Engineer: What is the target, and where does the binder sit?

Analyst: It is a TIGR04222 domain-containing membrane protein from an unclassified Streptomyces, possibly just one domain. The site covers a charged helix end and neighbouring strands and loops. Every structure and binding verdict here comes from computation, not experiment.

Engineer: The target sequence is: MDEYGADGYGPDVYEPDVYELARLAGGPHRVAEVALLRLRERGLVRVIGSRVRSEGPADAGSAPVERALTELCARGASLAMVLAELARGPEVARIGQGLRAARLLGRVRPNRPTAAGRRLVARARRGGAWPAYVFDGPPVLPDRLLRRAFTRAQPPVGGLGKALVRMGKALDRAEDRHDRSGDGQDGGHDGGHSCGGGGGGGGD

The starting nanobody, numbered sequentially along its chain, is: EVQLVESGGGVVQPGGSLRLSCVASRIISSINNAAWYRQTPGNQRDWLATITSSGEKFYADSVKGRFTVSRDNAKNTVYLQMNSLRPEDTALYYCRDVDFDYWGQGTLVTVSS

The two are predicted to dock like this:
């Protein structure tokens, strides 16, 4: 039994950051969701109904996606718009480019992780260092109002996060045909959720 | 309803230290994500530090290296250790439960030469 064969032997061990994990687990929209949840946990943004507001400047140690997020929130914007804009922004694109260069995302279906990418995510999940929402998204959040806000902010159908996560999980169980891209075949769904109009009840 | 109580403020000379405490006044739930802010008259509250439910710690650039946030889960208490205090650190200091957006009443820190 060789402990070196697990993680510290032979090939280089790739250590992904939280936003790389989010990208692999749920696509560009998951990166935006995780960035916002992490800034919210730090007290730098607040979600009020369907809106989000910045409560302070990003610090020098903030990741590029986090700084981009605070800039989007500075004007008091809808949660859905902030998430969508961040997800298609250059900071998130750069994360995808790096993961593709590391062969953790596929070439044909660039939003599908490779077999190596899926193993990396599974290892990180077992390691327990990150909140479940990084891997599973907003549905696992304990706060019901926050869950509802993120649910209403989901992109329209073809939605990368939901369809890809479900298809990726199914494909992970099927086989080791890891070179094929996934197929997000889910059709469109209704949009048109109401904008939650709540002013925040608590705090100043 | 949870009420947060800050304590540990006072008057200190420049270069001195203080330790602030924040405790929930009722046993309803533990504080998961806790943050410290300060406010001077006529200004917005400034974020200083956060300790998350996972134990990650974050600091504003103005206090990094001087302030340390920590928690004692057995006591449901969050701390802010403030070292190398400067006159510009004089402010009313607030603790916040970020998840429920509860705030305390604040504790005054005065750094005077």

What holds them together?

Analyst: In the model, the binder's framework W47 and CDR2 T50 hydrogen-bond to the backbone of target R42, and framework Y37 to that of G43. Binder T50 and F58 pack against R42, W47 against L44, and V98 against G43. In CDR3, R96 forms a salt bridge with target E55, and D101 with target R46. This design is our first incumbent, the best so far, which each step modifies and is compared with.

Engineer: Take E to R at position 56, K to L at 57, F to Y at 58 and V to L at 98. Do they disrupt association?

Analyst: Yes, predicted association is severely disrupted. Binder F58 and V98 originally touch the target, while E56 and K57 have no stable contact. The variant cannot be placed reliably, and no single substitution can be blamed yet.

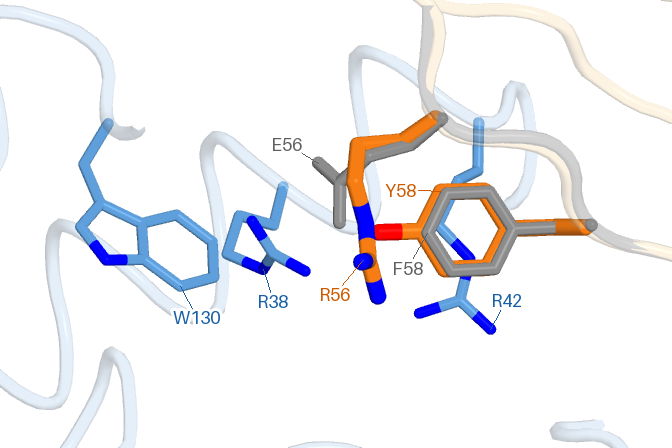
F to Y at position 58 and E to R at 56 near target R38, R42 and W130, with old side chains gray, new ones orange and target residues blue. The close-ups each come from a single predicted structure, whose polar contacts are dashed; only those that persist from model to model count as bonds in the text.

Engineer: Categorise R to Y at position 96: affinity-enhancing, reducing or neutral?

Analyst: Affinity-reducing, by prediction, with no dependable pose. Tyrosine removes a positive charge near target R46, but cannot form the salt bridge to E55, which may matter more.

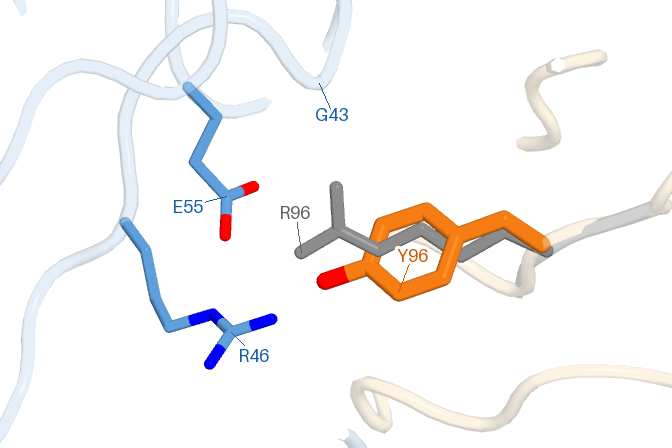
R to Y at position 96, with target G43, R46 and E55.

Engineer: Say we put in F to A at position 58. Gain, loss or no real change?

Analyst: A large predicted loss, and the binding mode becomes uncertain. The CDR2 ring lies against target R42, and alanine's methyl group probably cannot reach it.

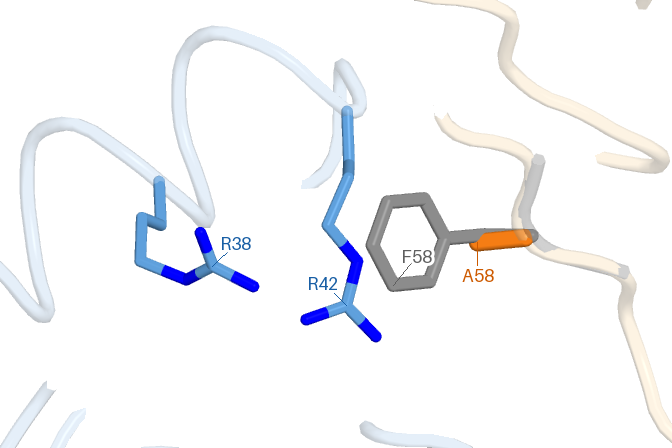
F to A at position 58, with target R38 and R42.

Engineer: Is R to N at position 96 predicted to strengthen or weaken binding?

Analyst: To weaken it greatly, leaving no trustworthy pose. Asparagine is short and neutral. Like tyrosine, it gives up the bridge to target E55, suggesting that arginine's charge and reach are useful here.

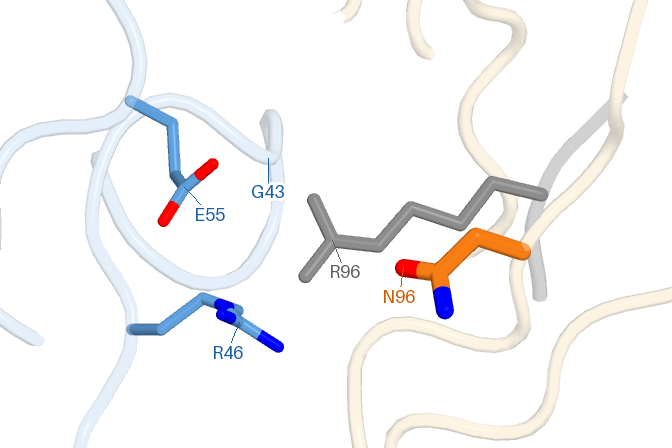
R to N at position 96, with target G43, R46 and E55.

Engineer: What is your view of A to P at position 35, T to D at 50, Y to S at 59 and D to G at 99?

Analyst: Seemingly a heavy loss in predicted binding, with no settled placement. In the incumbent, A35 grazes target R42 and T50 hydrogen-bonds to its backbone, while Y59 and D99 make no lasting contact. Proline could distort the binder's strand, but the causes cannot be separated.

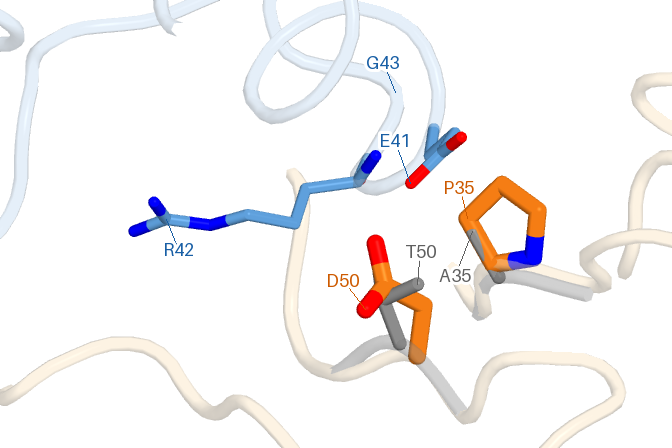
T to D at position 50 and A to P at 35, with target E41, R42 and G43.

Engineer: Does F to M at position 58 disrupt association?

Analyst: Yes, severely in the prediction, which finds no convincing pose. Methionine is hydrophobic but flexible and lacks a ring. Together with alanine, it suggests that target R42 favors a flat aromatic face, a common partner for arginine.

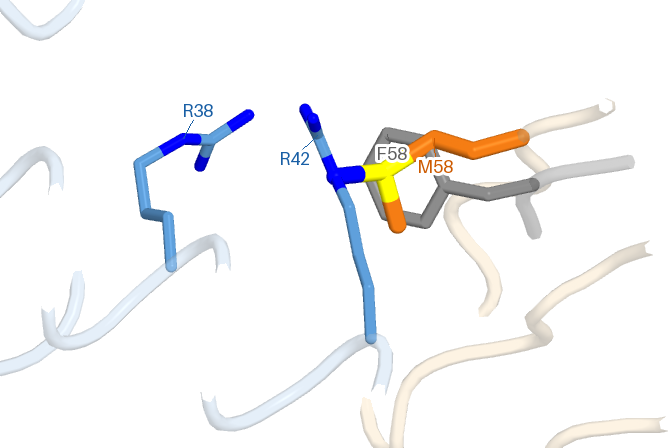
F to M at position 58, with target R38 and R42.

Engineer: How would you categorise V to L at position 98 alone?

Analyst: Strongly affinity-reducing, as modelled, with the pose unresolved. Valine rests on target G43, which has no side chain, so the longer leucine may crowd the backbone. This substitution could alone account for the first step's loss.

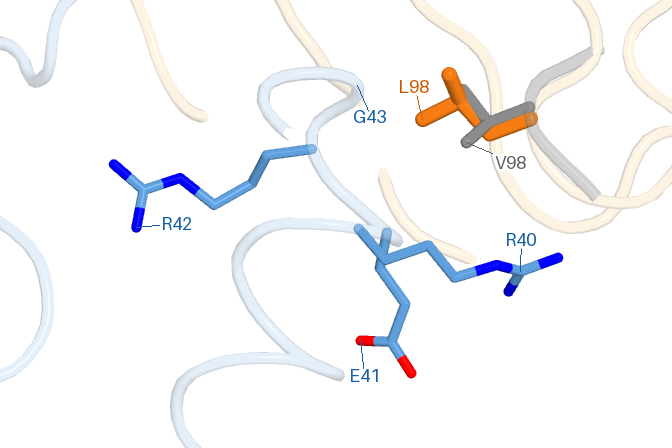
V to L at position 98, with target R40, E41, R42 and G43.

Engineer: Say we combine T to A at position 50, T to S at 52, E to V at 56 and V to A at 98. Gain or loss?

Analyst: A large computed loss, without a reliable complex. The alanines remove the hydroxyl beside target R42 and trim the side chain against G43. Binder T52 and E56 have no stable contact to lose, but individual effects remain unknown.

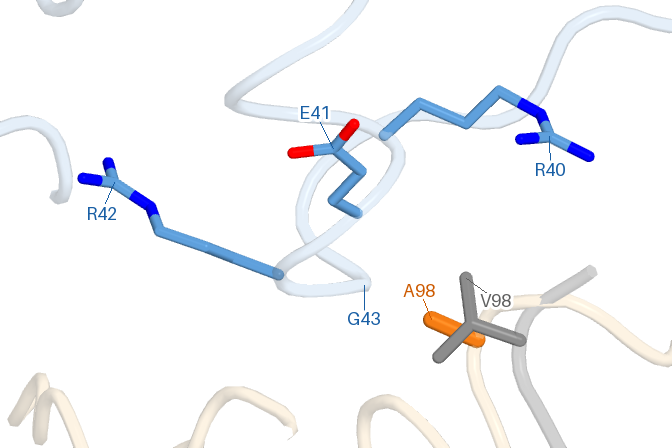
V to A at position 98, with target R40, E41, R42 and G43.

Engineer: Would N to T at position 33, T to S at 50, E to A at 56 and Y to F at 59 strengthen or weaken binding?

Analyst: They are predicted to weaken it greatly. Of the original residues, only T50 engages the target appreciably, while N33 brushes E41. Serine keeps a hydroxyl, yet no credible pose emerges, and the cause is unclear.

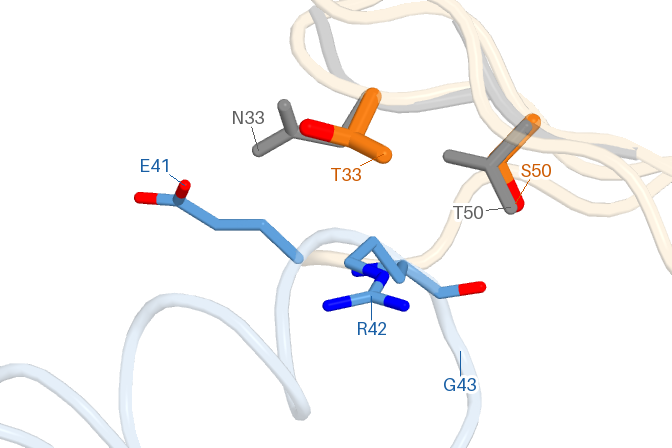
T to S at position 50 and N to T at 33, with target E41, R42 and G43.

Engineer: Is D to N at position 101 a gain or a loss, in your view?

Analyst: Seemingly a loss in predicted binding, with placement uncertain. Asparagine keeps the shape but drops the charge, pointing to the value of the salt bridge with target R46.

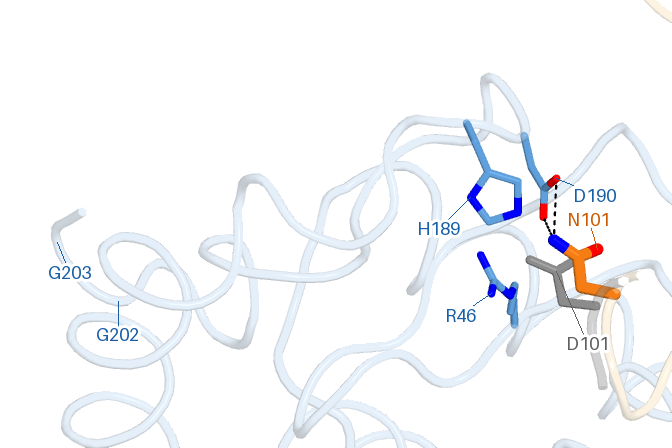
D to N at position 101, with target R46, H189 and D190.

Engineer: Does V to T at position 98 disrupt association?

Analyst: No, predicted association is strongly promoted, and this becomes the incumbent. Threonine keeps valine's branched shape and its packing on target G43, and adds a hydrogen bond to the E41 backbone. The binder also shifts: its D61 packs against target D59, K64 forms a salt bridge with D59, and R96 packs against R46. The benefit may come from both the new bond and this reseating.

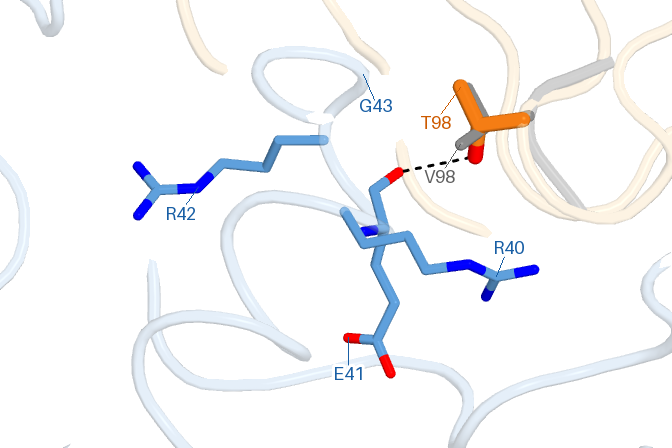
V to T at position 98, with target R40, E41, R42 and G43.

Engineer: Categorise S to T at position 54.

Analyst: About affinity-neutral in the model, so it is not kept. The pose moves, but neither side chain holds a steady target contact at this CDR2 position.

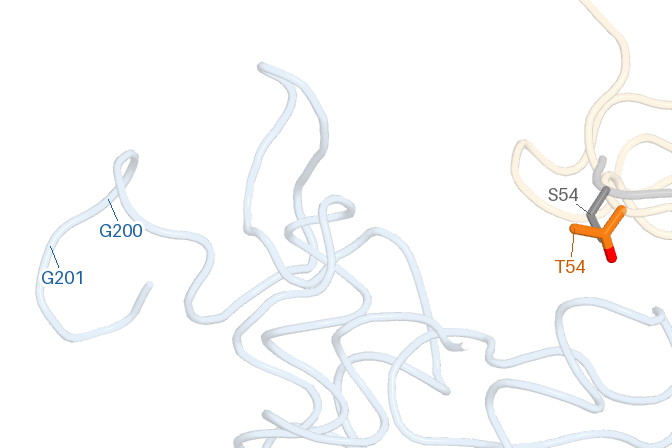
S to T at position 54, with target G200 and G201.

Engineer: Say we introduce Y to K at position 102. Gain, loss or no real change?

Analyst: A predicted gain, giving a new incumbent. Neither residue contacts the target consistently. The pose shifts and binder T98 now packs against target E41, so the effect is probably indirect.

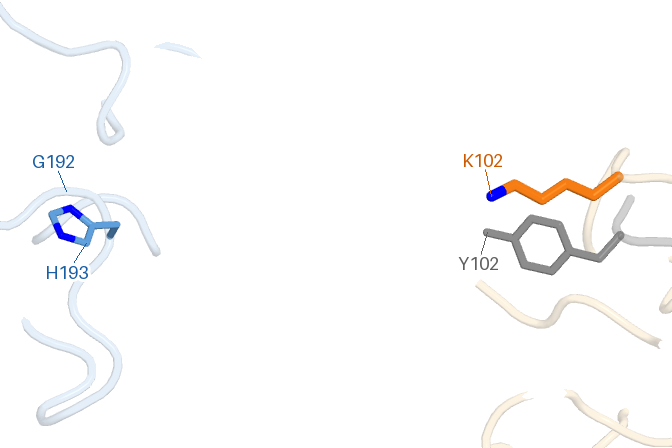
Y to K at position 102, with target G192 and H193.

Engineer: Is S to I at position 30 predicted to strengthen or weaken binding?

Analyst: To weaken it, so it is dropped. Neither CDR1 residue has a stable target contact. Binder Y37 gains packing on target G43, but W47 loses its packing on E55, and D61 loses both D59 and a hydrogen bond to the A60 backbone. How position 30 causes this is unexplained.

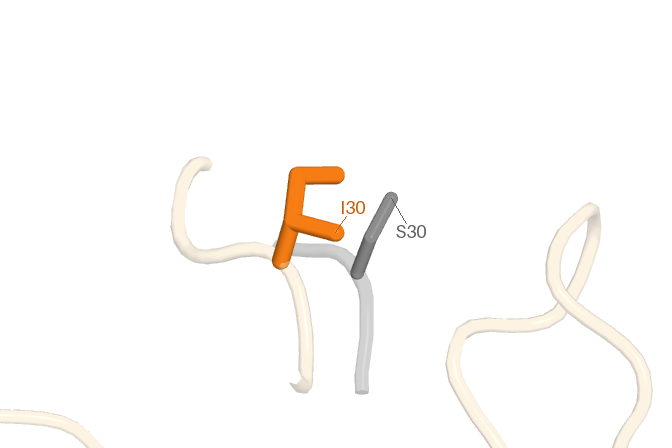
S to I at position 30, with no target residue near enough to draw.

Engineer: What about T to G at position 50, K to L at 57, T to V at 98 and D to E at 101?

Analyst: Seemingly a gain in predicted binding, and all four enter the incumbent. G50 gives up threonine's hydrogen bond and only grazes target R42, while position 57 still makes no steady contact. V98 loses the hydrogen bond to target E41 and the packing on G43, but keeps packing on E41 and bonds to R40 through its own backbone. E101 retains the bridge to R46.

Elsewhere, binder D99 gains a salt bridge with target R40, N33 packs on E41, and W47 on G43. The credit belongs to the combination, which shows that neither threonine is indispensable.

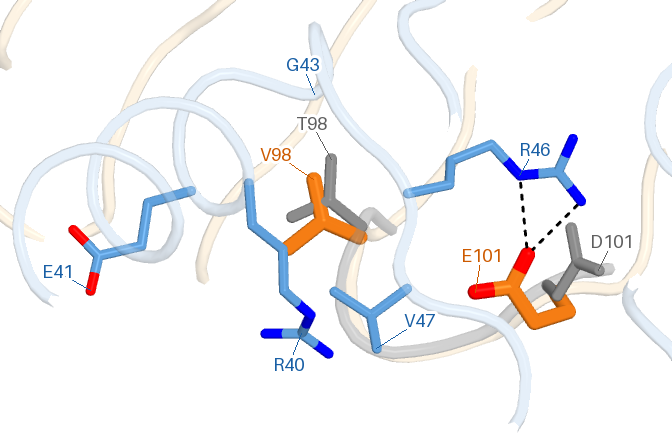
T to V at position 98 and D to E at 101, with target R40, E41, G43 and R46.

Engineer: Does V to R at position 98 disrupt association?

Analyst: Yes, modelled association is badly disrupted, with no secure pose. Valine fits against target E41 beside R40. Arginine might seem a partner for E41, but like leucine it is probably too long, and R40 may repel it.

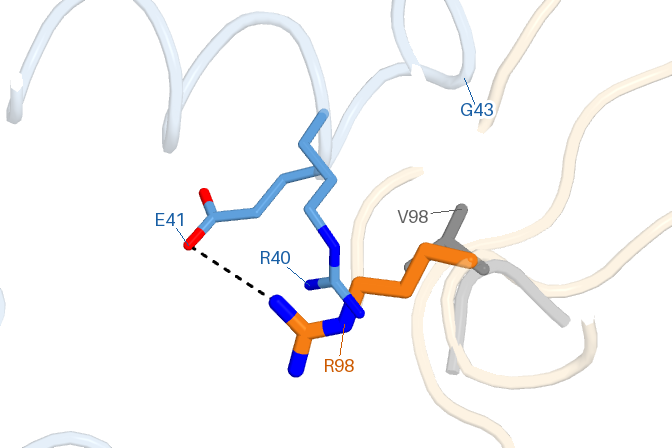
V to R at position 98, with target R40, E41 and G43.

Engineer: Categorise N to Y at position 33.

Analyst: Strongly affinity-reducing, by prediction. Both residues pack against target E41, so the contacts do not explain it. The larger ring may simply fit less well.

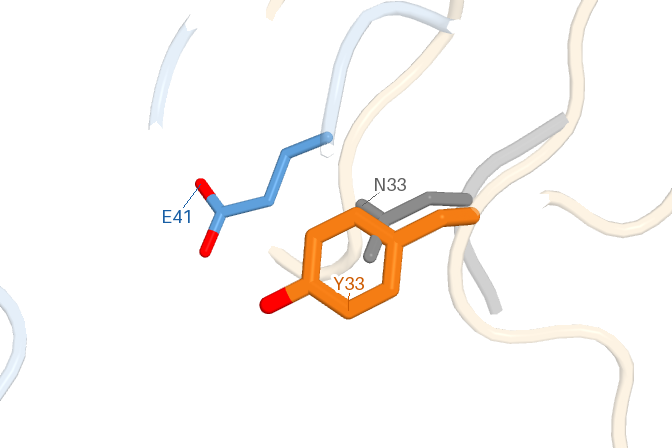
N to Y at position 33, with target E41.

Engineer: Say we try G to E at position 50. Gain or loss?

Analyst: A large predicted loss, with no dependable placement. Glycine scarcely touches target R42. Glutamate offers an opposite charge, but may be too bulky or costly to bury here. The earlier aspartate variant also lost, though with other substitutions present.

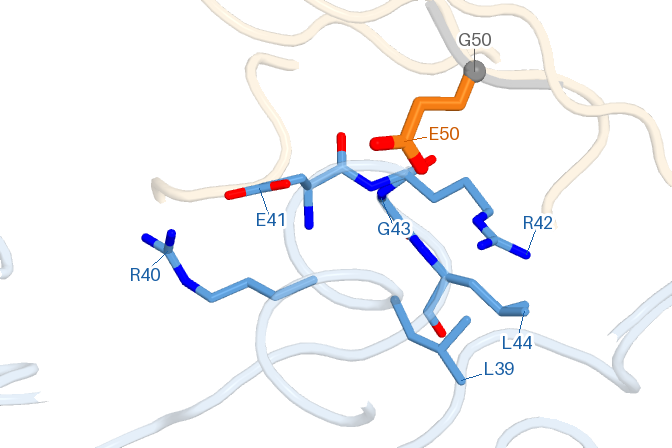
G to E at position 50, with target E41, R42, G43 and L44.

Engineer: Which design is best overall?

Analyst: The incumbent, predicted to bind far better than the start, with a confidently modelled interface. It carries T to G at position 50, K to L at 57, D to E at 101 and Y to K at 102, with valine restored at 98.

Its sequence is: EVQLVESGGGVVQPGGSLRLSCVASRIISSINNAAWYRQTPGNQRDWLAGITSSGELFYADSVKGRFTVSRDNAKNTVYLQMNSLRPEDTALYYCRDVDFEKWGQGTLVTVSS

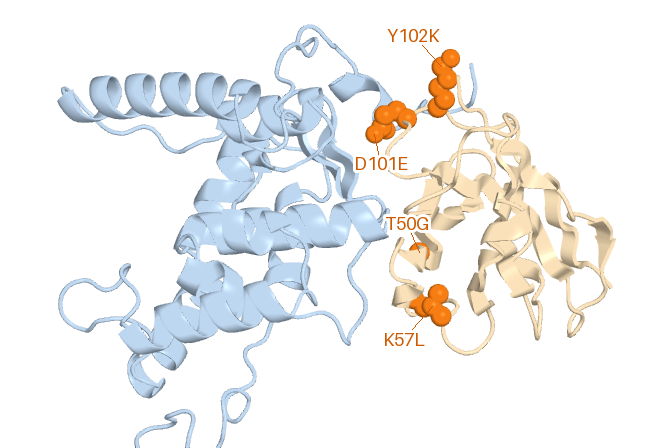
The whole final complex, with the target pale blue, the binder pale orange and side chains that differ from the start as orange spheres.

Engineer: What does this target want from a binder?

Analyst: The predictions favor aromatics around the helix end: binder F58 against target R42, with Y37 and W47 hydrogen-bonding to the backbone of G43 and R42 and packing on E55. They favor complementary charges, with binder D99 facing target R40, an acid at 101 facing R46, and K64 facing D59. Binder D61 adds a bond to the A60 backbone. Arginine is preferred at 96, though that was tested only in the starting design, and it ends up packing on R46 without its E55 bridge.

Close to the target's R40 to G43 stretch, the models favor compact side chains: valine or threonine at 98, asparagine at 33, and glycine at 50 within the final combination. They disfavor leucine or arginine at 98, tyrosine at 33, glutamate at 50, isoleucine at 30, losing the ring at 58, and neutralising 96 or 101.